# Shaping a minibinder against growth/differentiation factor 5

A loop tryptophan is the landmark of this site on growth/differentiation factor 5, a signalling protein involved in skeletal and joint development. Beside it lie a second tryptophan and a stretch of largely nonpolar surface, bordered by polar and charged groups.

Target sequence: APLATRQGKRPSKNLKARCSRKALHVNFKDMGWDDWIIAPLEYEAFHCEGLCEFPLRSHLEPTNHAVIQTLMNSMDPESTPPTCCVPTRLSPISILFIDSANNVVYKQYEDMVVESCGCR

Starting binder, 69 residues: NEEIIRRAMKRYEMAVELLRELGDDEEVRELLEMAEEVRRSYDRGDYDEFLERIIIFIIHVMMLAAARQ

The two are predicted to dock like this:
């Protein structure tokens, strides 16, 4: 059969998406931690998932090493693994909680929200 | 206080077990290193540090587990 018939206008149904940020809802009450965490009791942390295939798009902010690794993987997958879809920027949240001395404490926790994802 | 610590330790152990099931790669190893820091604070009896560290650890385990579903 000619290759043109296989290259028609059929839309892709492959939902194995490229590296991107996805929702991840955290509920501290569901964890049983609402007896010491006062606020927030829930927040959106997000996570990263998806494929890191050559060529890597610029919004994925790859290092030069990651670009080379991805290229090598595309040429010889048995010798070089692909890069991974991981957080590239994270931000803190502040949590109001009760410490072991029964004091109310307000503290900032780093790396609690994924702001962007990339291939590293 | 003792009940809070006990439940947190149970969650910690479940998270470590899940983490080992996720694989044996750099991302898993980095989180296992964080798990060691959580455990050391517990073993020292520094329960305030333990509770602070376990929050971050559990969230990051959840992030990795979600990525590998």
């Amino acid at each position: 059969a000619p290759l043109a018939t296989r290259q028609g206008k059929r839309p892709s149904k492959n939902l194995k998406a490229r590296c991107s940020r996805k929702a991840l809802h955290v509920n501290f009450k569901d964890m049983g931690w609402d007896d010491w965490i006062i606020a927030p009791l829930e927040y959106e942390a997000f996570h990263c998932e998806g494929l890191c295939e050559f060529p890597l798009r610029s919004h994925l902010e790859p290092t030069n090493h990651a670009v080379i690794q991805t290229l090598m993987n595309s040429m010889d997958p048995e010798s070089t693994p692909p890069t991974c879809c991981v957080p590239t920027r994270l931000s803190p949240i502040s949590i109001l909680f009760i410490d072991s001395a029964n004091n109310v404490v307000y503290k900032q926790y780093e790396d609690m929200v994924v702001e962007s994802c990339g291939c590293r | 206080n003792e009940e809070i610590i006990r439940r947190a330790m149970k969650r910690y152990e479940m998270a470590v077990e899940l983490l080992r099931e996720l694989g044996d790669d750099e991302e898993v190893r980095e989180l296992l290193e964080m798990a060691e820091e959580v455990r050391r604070s517990y073993d020292r009896g520094d329960y305030d540090e333990f509770l602070e560290r376990i929050i971050i650890f559990i969230i990051h385990v959840m992030m990795l587990a979600a990525a590998r579903q």

Every structure and effect described here comes from computational prediction, not measurement.

The binder's third helix supplies most of the starting interface. Its Ile54, Ile55 and Ile58 gather around the landmark, target Trp33, while its Leu51 meets target Trp36. The first helix lies along target residues Asp30 to Trp36. Each design is compared with the current lead, the best version so far.

## Design 1: Glu52 to Arg

Binder Glu52, on the third helix, forms a salt bridge with target Lys107 and rests against target Tyr109. With arginine, the predicted effect is strongly negative, and the binder cannot be placed with confidence. A likely cause is that attraction to the lysine becomes repulsion.

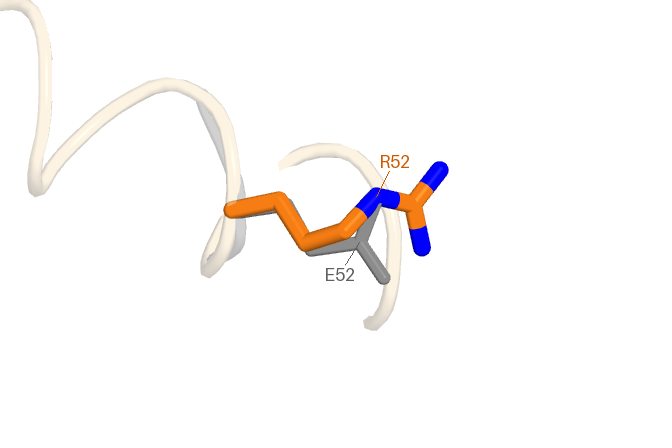
Glu52 to Arg, with the old binder laid onto the new pose; in all close-ups the old side chain is gray, the new one orange and any target residues blue. Throughout, dashed lines are the polar contacts of just the one model drawn; the discussion ignores those that don't recur across predictions.

## Design 2: Asp48 to Tyr

Binder Asp48, early in the third helix, hydrogen bonds to the backbone and side chain of target Ser100, close to the like charge of target Asp99. Tyrosine has a large negative predicted effect, leaving no reliable pose. Its bulky ring probably cannot reproduce those short polar links.

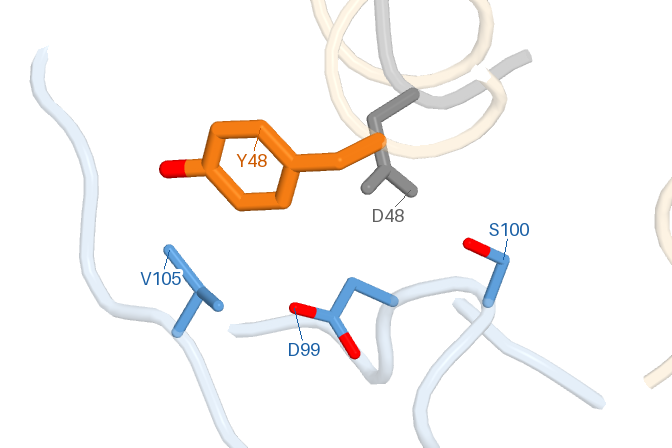
Asp48 to Tyr, with target Asp99, Ser100 and Val105.

## Design 3: Ile59 to Tyr

Midway along the third helix, binder Ile59 touches target Val26. The predicted effect of tyrosine is sharply negative. The modelled complex is too uncertain to interpret, but the ring may need more room than this position offers.

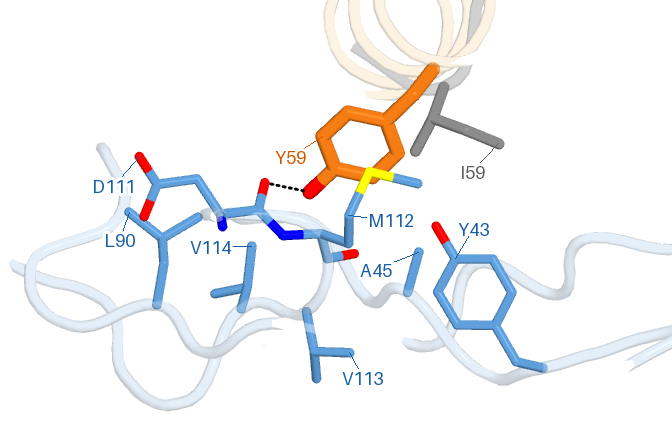
Ile59 to Tyr, with target residues including Tyr43, Ala45, Met112 and Val114.

## Design 4: Glu52 to Gln

Glutamine keeps the shape of binder Glu52 but removes the charge that pairs with target Lys107. The predicted effect is slightly negative. Gln52 hydrogen bonds to that lysine and touches target Phe97, while binder positions 52 and 56 lose contact with target Tyr109. A neutral hydrogen bond seems to replace much, though not all, of what the salt bridge provides.

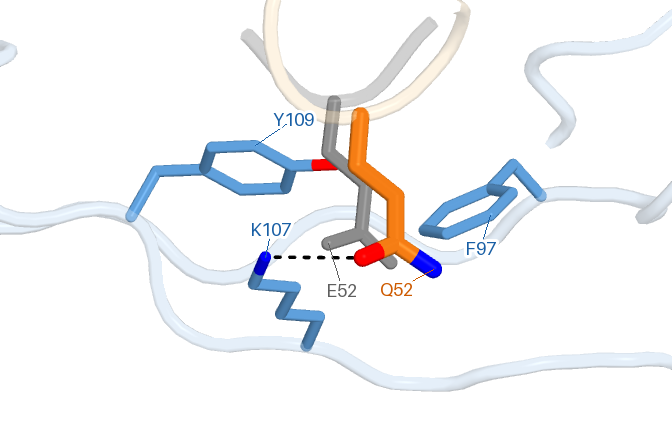
Glu52 to Gln, with target Phe97, Lys107 and Tyr109.

## Design 5: Glu52 to Met

Methionine puts a flexible, nonpolar chain where binder Glu52 meets target Lys107 and Tyr109. Here the predicted effect is strongly negative, and no trustworthy arrangement emerges. Read alongside glutamine and arginine, this suggests that the lysine needs a hydrogen bond acceptor opposite it.

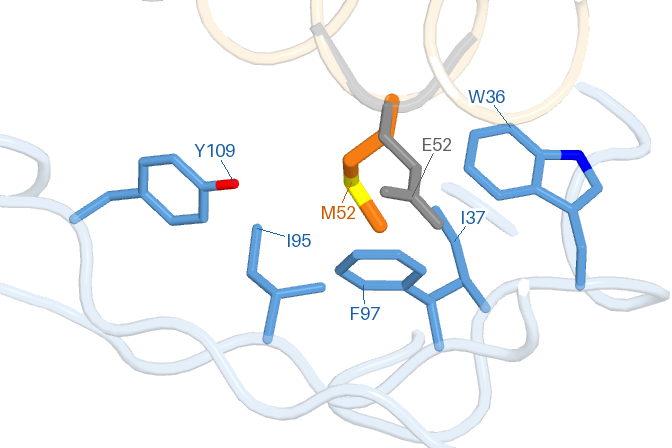
Glu52 to Met, with the old binder laid onto the new pose and target Trp36, Ile37, Ile95, Phe97 and Tyr109 drawn.

## Design 6: Arg11 to Tyr

On the first helix, binder Arg11 hydrogen bonds to the backbone of target Asp30 and Met31 and leans on the methionine. The predicted effect of tyrosine is neutral, so the starting binder remains the current lead. Tyr11 keeps the bond to Met31 and touches target Trp33, but binder Ile54 and Met62 lose their contacts with Trp33 and Met31, respectively. Gains and losses may cancel.

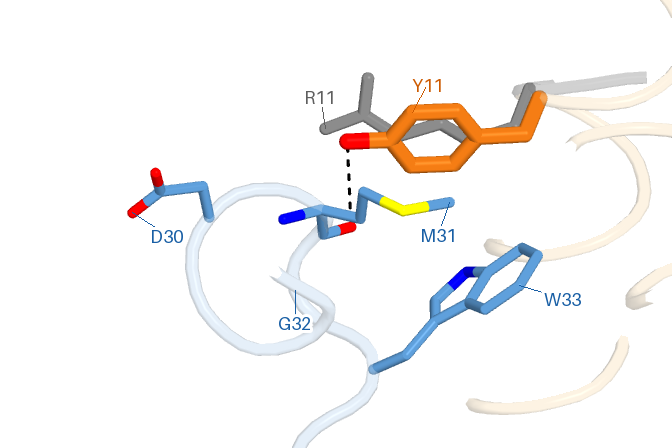
Arg11 to Tyr, with target Asp30, Met31, Gly32 and Trp33.

## Design 7: Ile59 to Val

Valine trims one carbon from binder Ile59, the neighbour of target Val26. The predicted effect is positive, and this design becomes the current lead. Val59 sits against target Met112, while binder Met62 takes over the Val26 contact and binder Met63 leaves target Ala45. A smaller side chain plausibly lets the helix settle better, which also fits the result with tyrosine.

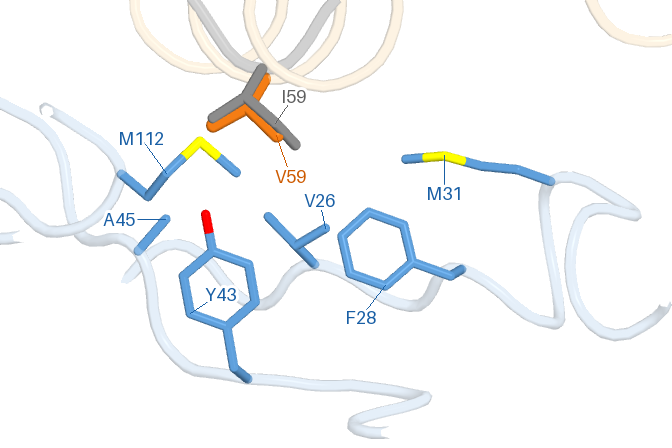
Ile59 to Val, with target residues including Val26, Phe28 and Met112.

## Design 8: Ile54 to Asp

Binder Ile54 is part of the nonpolar cluster around target Trp33. Aspartate produces a large negative predicted effect, and the binder's placement becomes uncertain. The replacement probably removes hydrophobic cover from the ring and puts a charge where water has limited access.

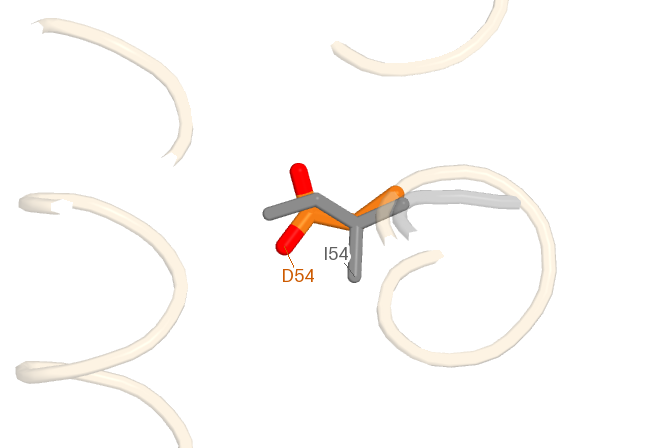
Ile54 to Asp, with the old binder laid onto the new pose.

## Design 9: Arg11 to Asn

In the current lead, binder Arg11 bonds to the backbone of target Asp30 and Met31 and lies against Met31 and Trp33. Asparagine has a positive predicted effect and is carried forward with Val59. Asn11 retains the Met31 backbone bond, while binder Arg7 gains packing with target Gly32, and binder Met62 with target Leu24. A compact, uncharged residue may fit this edge more easily than a long or bulky one.

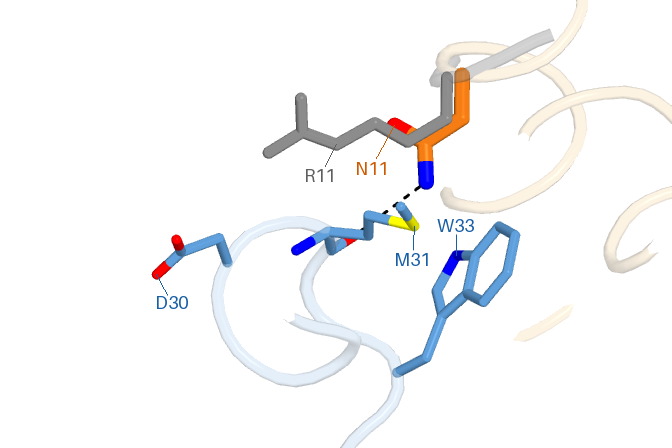
Arg11 to Asn, with target Asp30, Met31 and Trp33.

## Design 10: Met63 to Gln

Late in the third helix, binder Met63 contacts target Leu24, His47 and Val114. Glutamine leaves the prediction essentially unchanged, and methionine stays. Gln63 gives up Val114 but hydrogen bonds to the backbone of target Phe46, while binder His60 loses its bond to target Asp111. The new polar link may simply offset the losses.

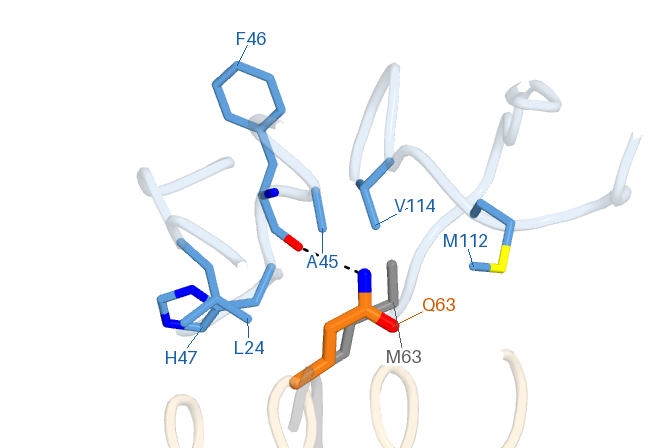
Met63 to Gln, with target residues including Leu24, Phe46, His47 and Val114.

## Design 11: Asp48 to Asn

Asparagine is an uncharged match in size for binder Asp48, the hydrogen bonding partner of target Ser100. Its predicted effect is negative. Asn48 keeps the Ser100 bonds and touches target Asp99, so the local contacts do not explain the decline. The charge may matter within the binder, since aspartate often stabilizes the start of a helix.

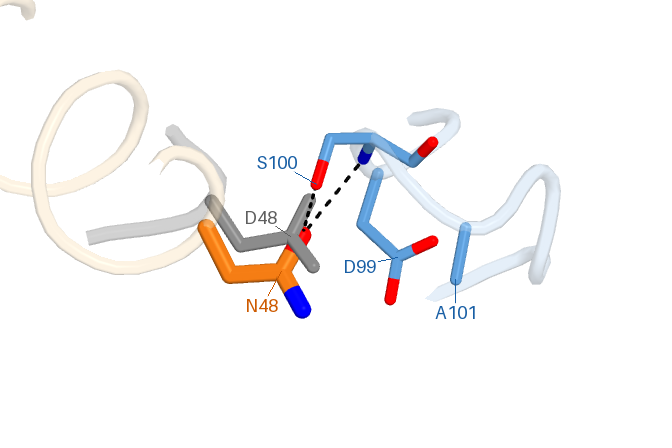
Asp48 to Asn, with target Asp99, Ser100 and Ala101.

## Design 12: Ile56 to Pro

Binder Ile56, on the third helix, lies against target Tyr109 and Met112. With proline the predicted effect is slightly positive, making this the current lead. Pro56 touches only Tyr109, and binder Glu52 trades its packing against Lys107 and Tyr109 for a hydrogen bond from its own backbone to the tyrosine. Proline usually strains a helix because it lacks a backbone NH, but here that may free the carbonyl four residues earlier to accept the tyrosine's hydroxyl.

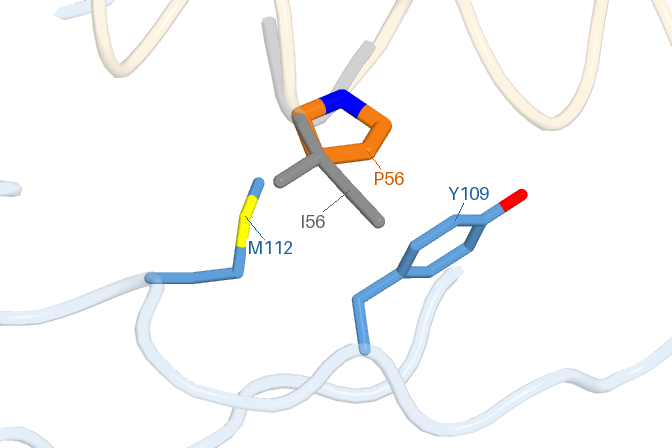
Ile56 to Pro, with target Tyr109 and Met112.

## Design 13: Asn11 to Leu

Binder Asn11 now bonds to the backbone of target Met31 and touches target Trp33. For leucine, similar in size but nonpolar, the predicted effect is neutral, and asparagine is retained. Leu11 rests on both residues without the hydrogen bond, suggesting that moderate size matters more here than polarity.

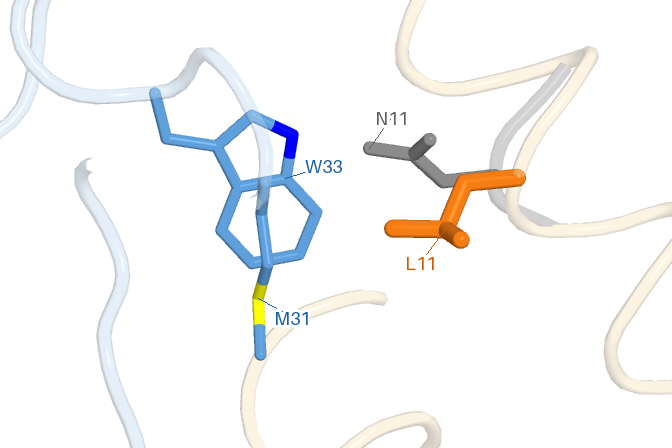
Asn11 to Leu, with target Met31 and Trp33.

## Design 14: Ile4 to His

Near the start of the first helix, binder Ile4 contacts target Asp35 and Trp36. Histidine has no appreciable predicted effect and is not adopted. His4 keeps the Trp36 contact, while binder Asn11 shifts its hydrogen bond from target Met31 to Trp33. Either side chain apparently covers Trp36 adequately.

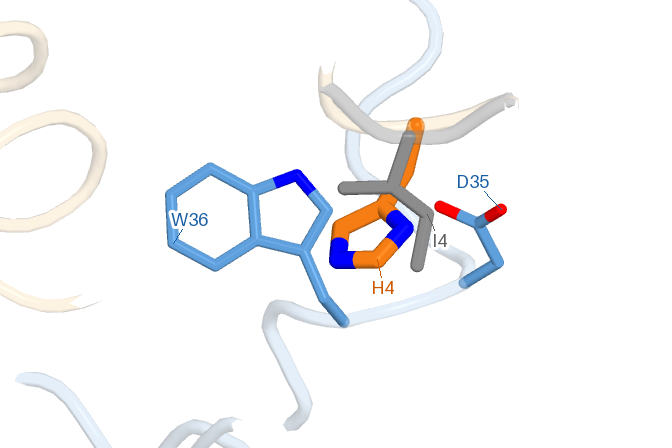
Ile4 to His, with target Asp35 and Trp36.

## Design 15: Val59 to Glu

Glutamate adds length and charge where binder Val59 meets target Met112. The predicted effect is severely negative, with no dependable model of the complex. Burying a carboxylate in a tight, nonpolar space is the likely penalty.

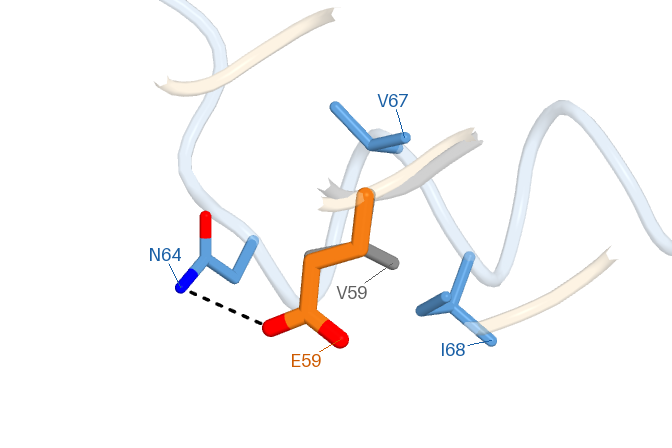
Val59 to Glu, with the old binder laid onto the new pose and target Asn64, Val67 and Ile68 drawn.

## Design 16: Ala66 to Glu

Near the end of the third helix, binder Ala66 touches target His47. The predicted effect of glutamate is negligible, so the current lead stands. Glu66 reaches target Leu24 as well, and binder Glu26 gains a salt bridge with target Arg120, but binder Ile55 loses contact with target Trp33. At this rim position, the charge can probably stay in water.

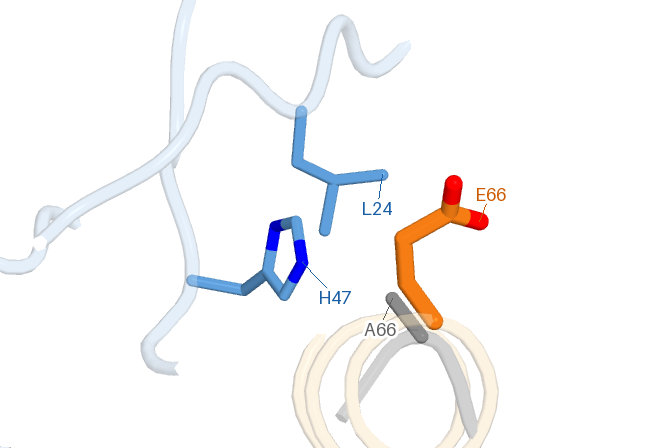
Ala66 to Glu, with target Leu24 and His47.

## The final binder

Design 12 is the best overall. It combines Ile59 to Val, Arg11 to Asn and Ile56 to Pro, whose joint predicted effect relative to the start is strongly positive.

Final sequence: NEEIIRRAMKNYEMAVELLRELGDDEEVRELLEMAEEVRRSYDRGDYDEFLERIIPFIVHVMMLAAARQ

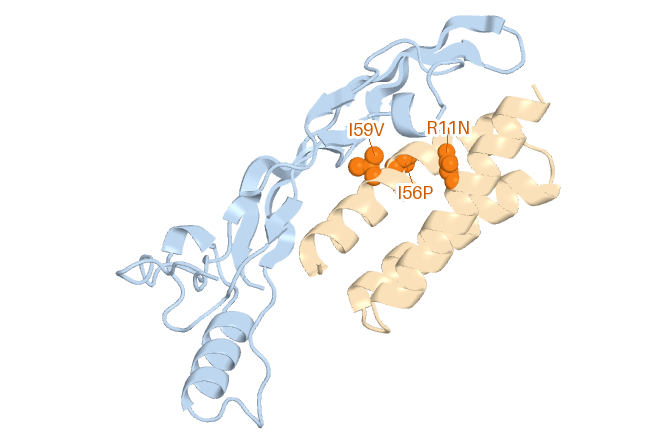
The whole final complex, with the target pale blue, the binder pale orange and the replaced side chains Asn11, Pro56 and Val59 as orange spheres.

## What this target wants from a binder

The predictions favor a hydrophobic helix face with polar anchors at its edge. In the confidently modelled final complex, binder Leu51, Ile54, Ile55 and Ile58 cover the target's Trp33 and Trp36, while binder Met62 and Met63 extend the face toward target Leu24. Position 59 does best with a small nonpolar residue against target Met112, and proline at 56 offers a slight advantage beside target Tyr109.

The favored anchors are acidic: binder Asp48 at target Ser100, and binder Glu52 at target Lys107. On the first helix, binder Arg7 pairs with target Asp35, though no replacement tests it, and position 11 prefers a medium-sized, uncharged residue such as asparagine or leucine. Binder positions 4, 63 and 66 tolerate the polar replacements tried, without gain.

The predictions argue against acidic residues at binder positions 54 and 59, bulky rings at 48 and 59, removing the charge at 48, and a positive or nonpolar side chain at 52.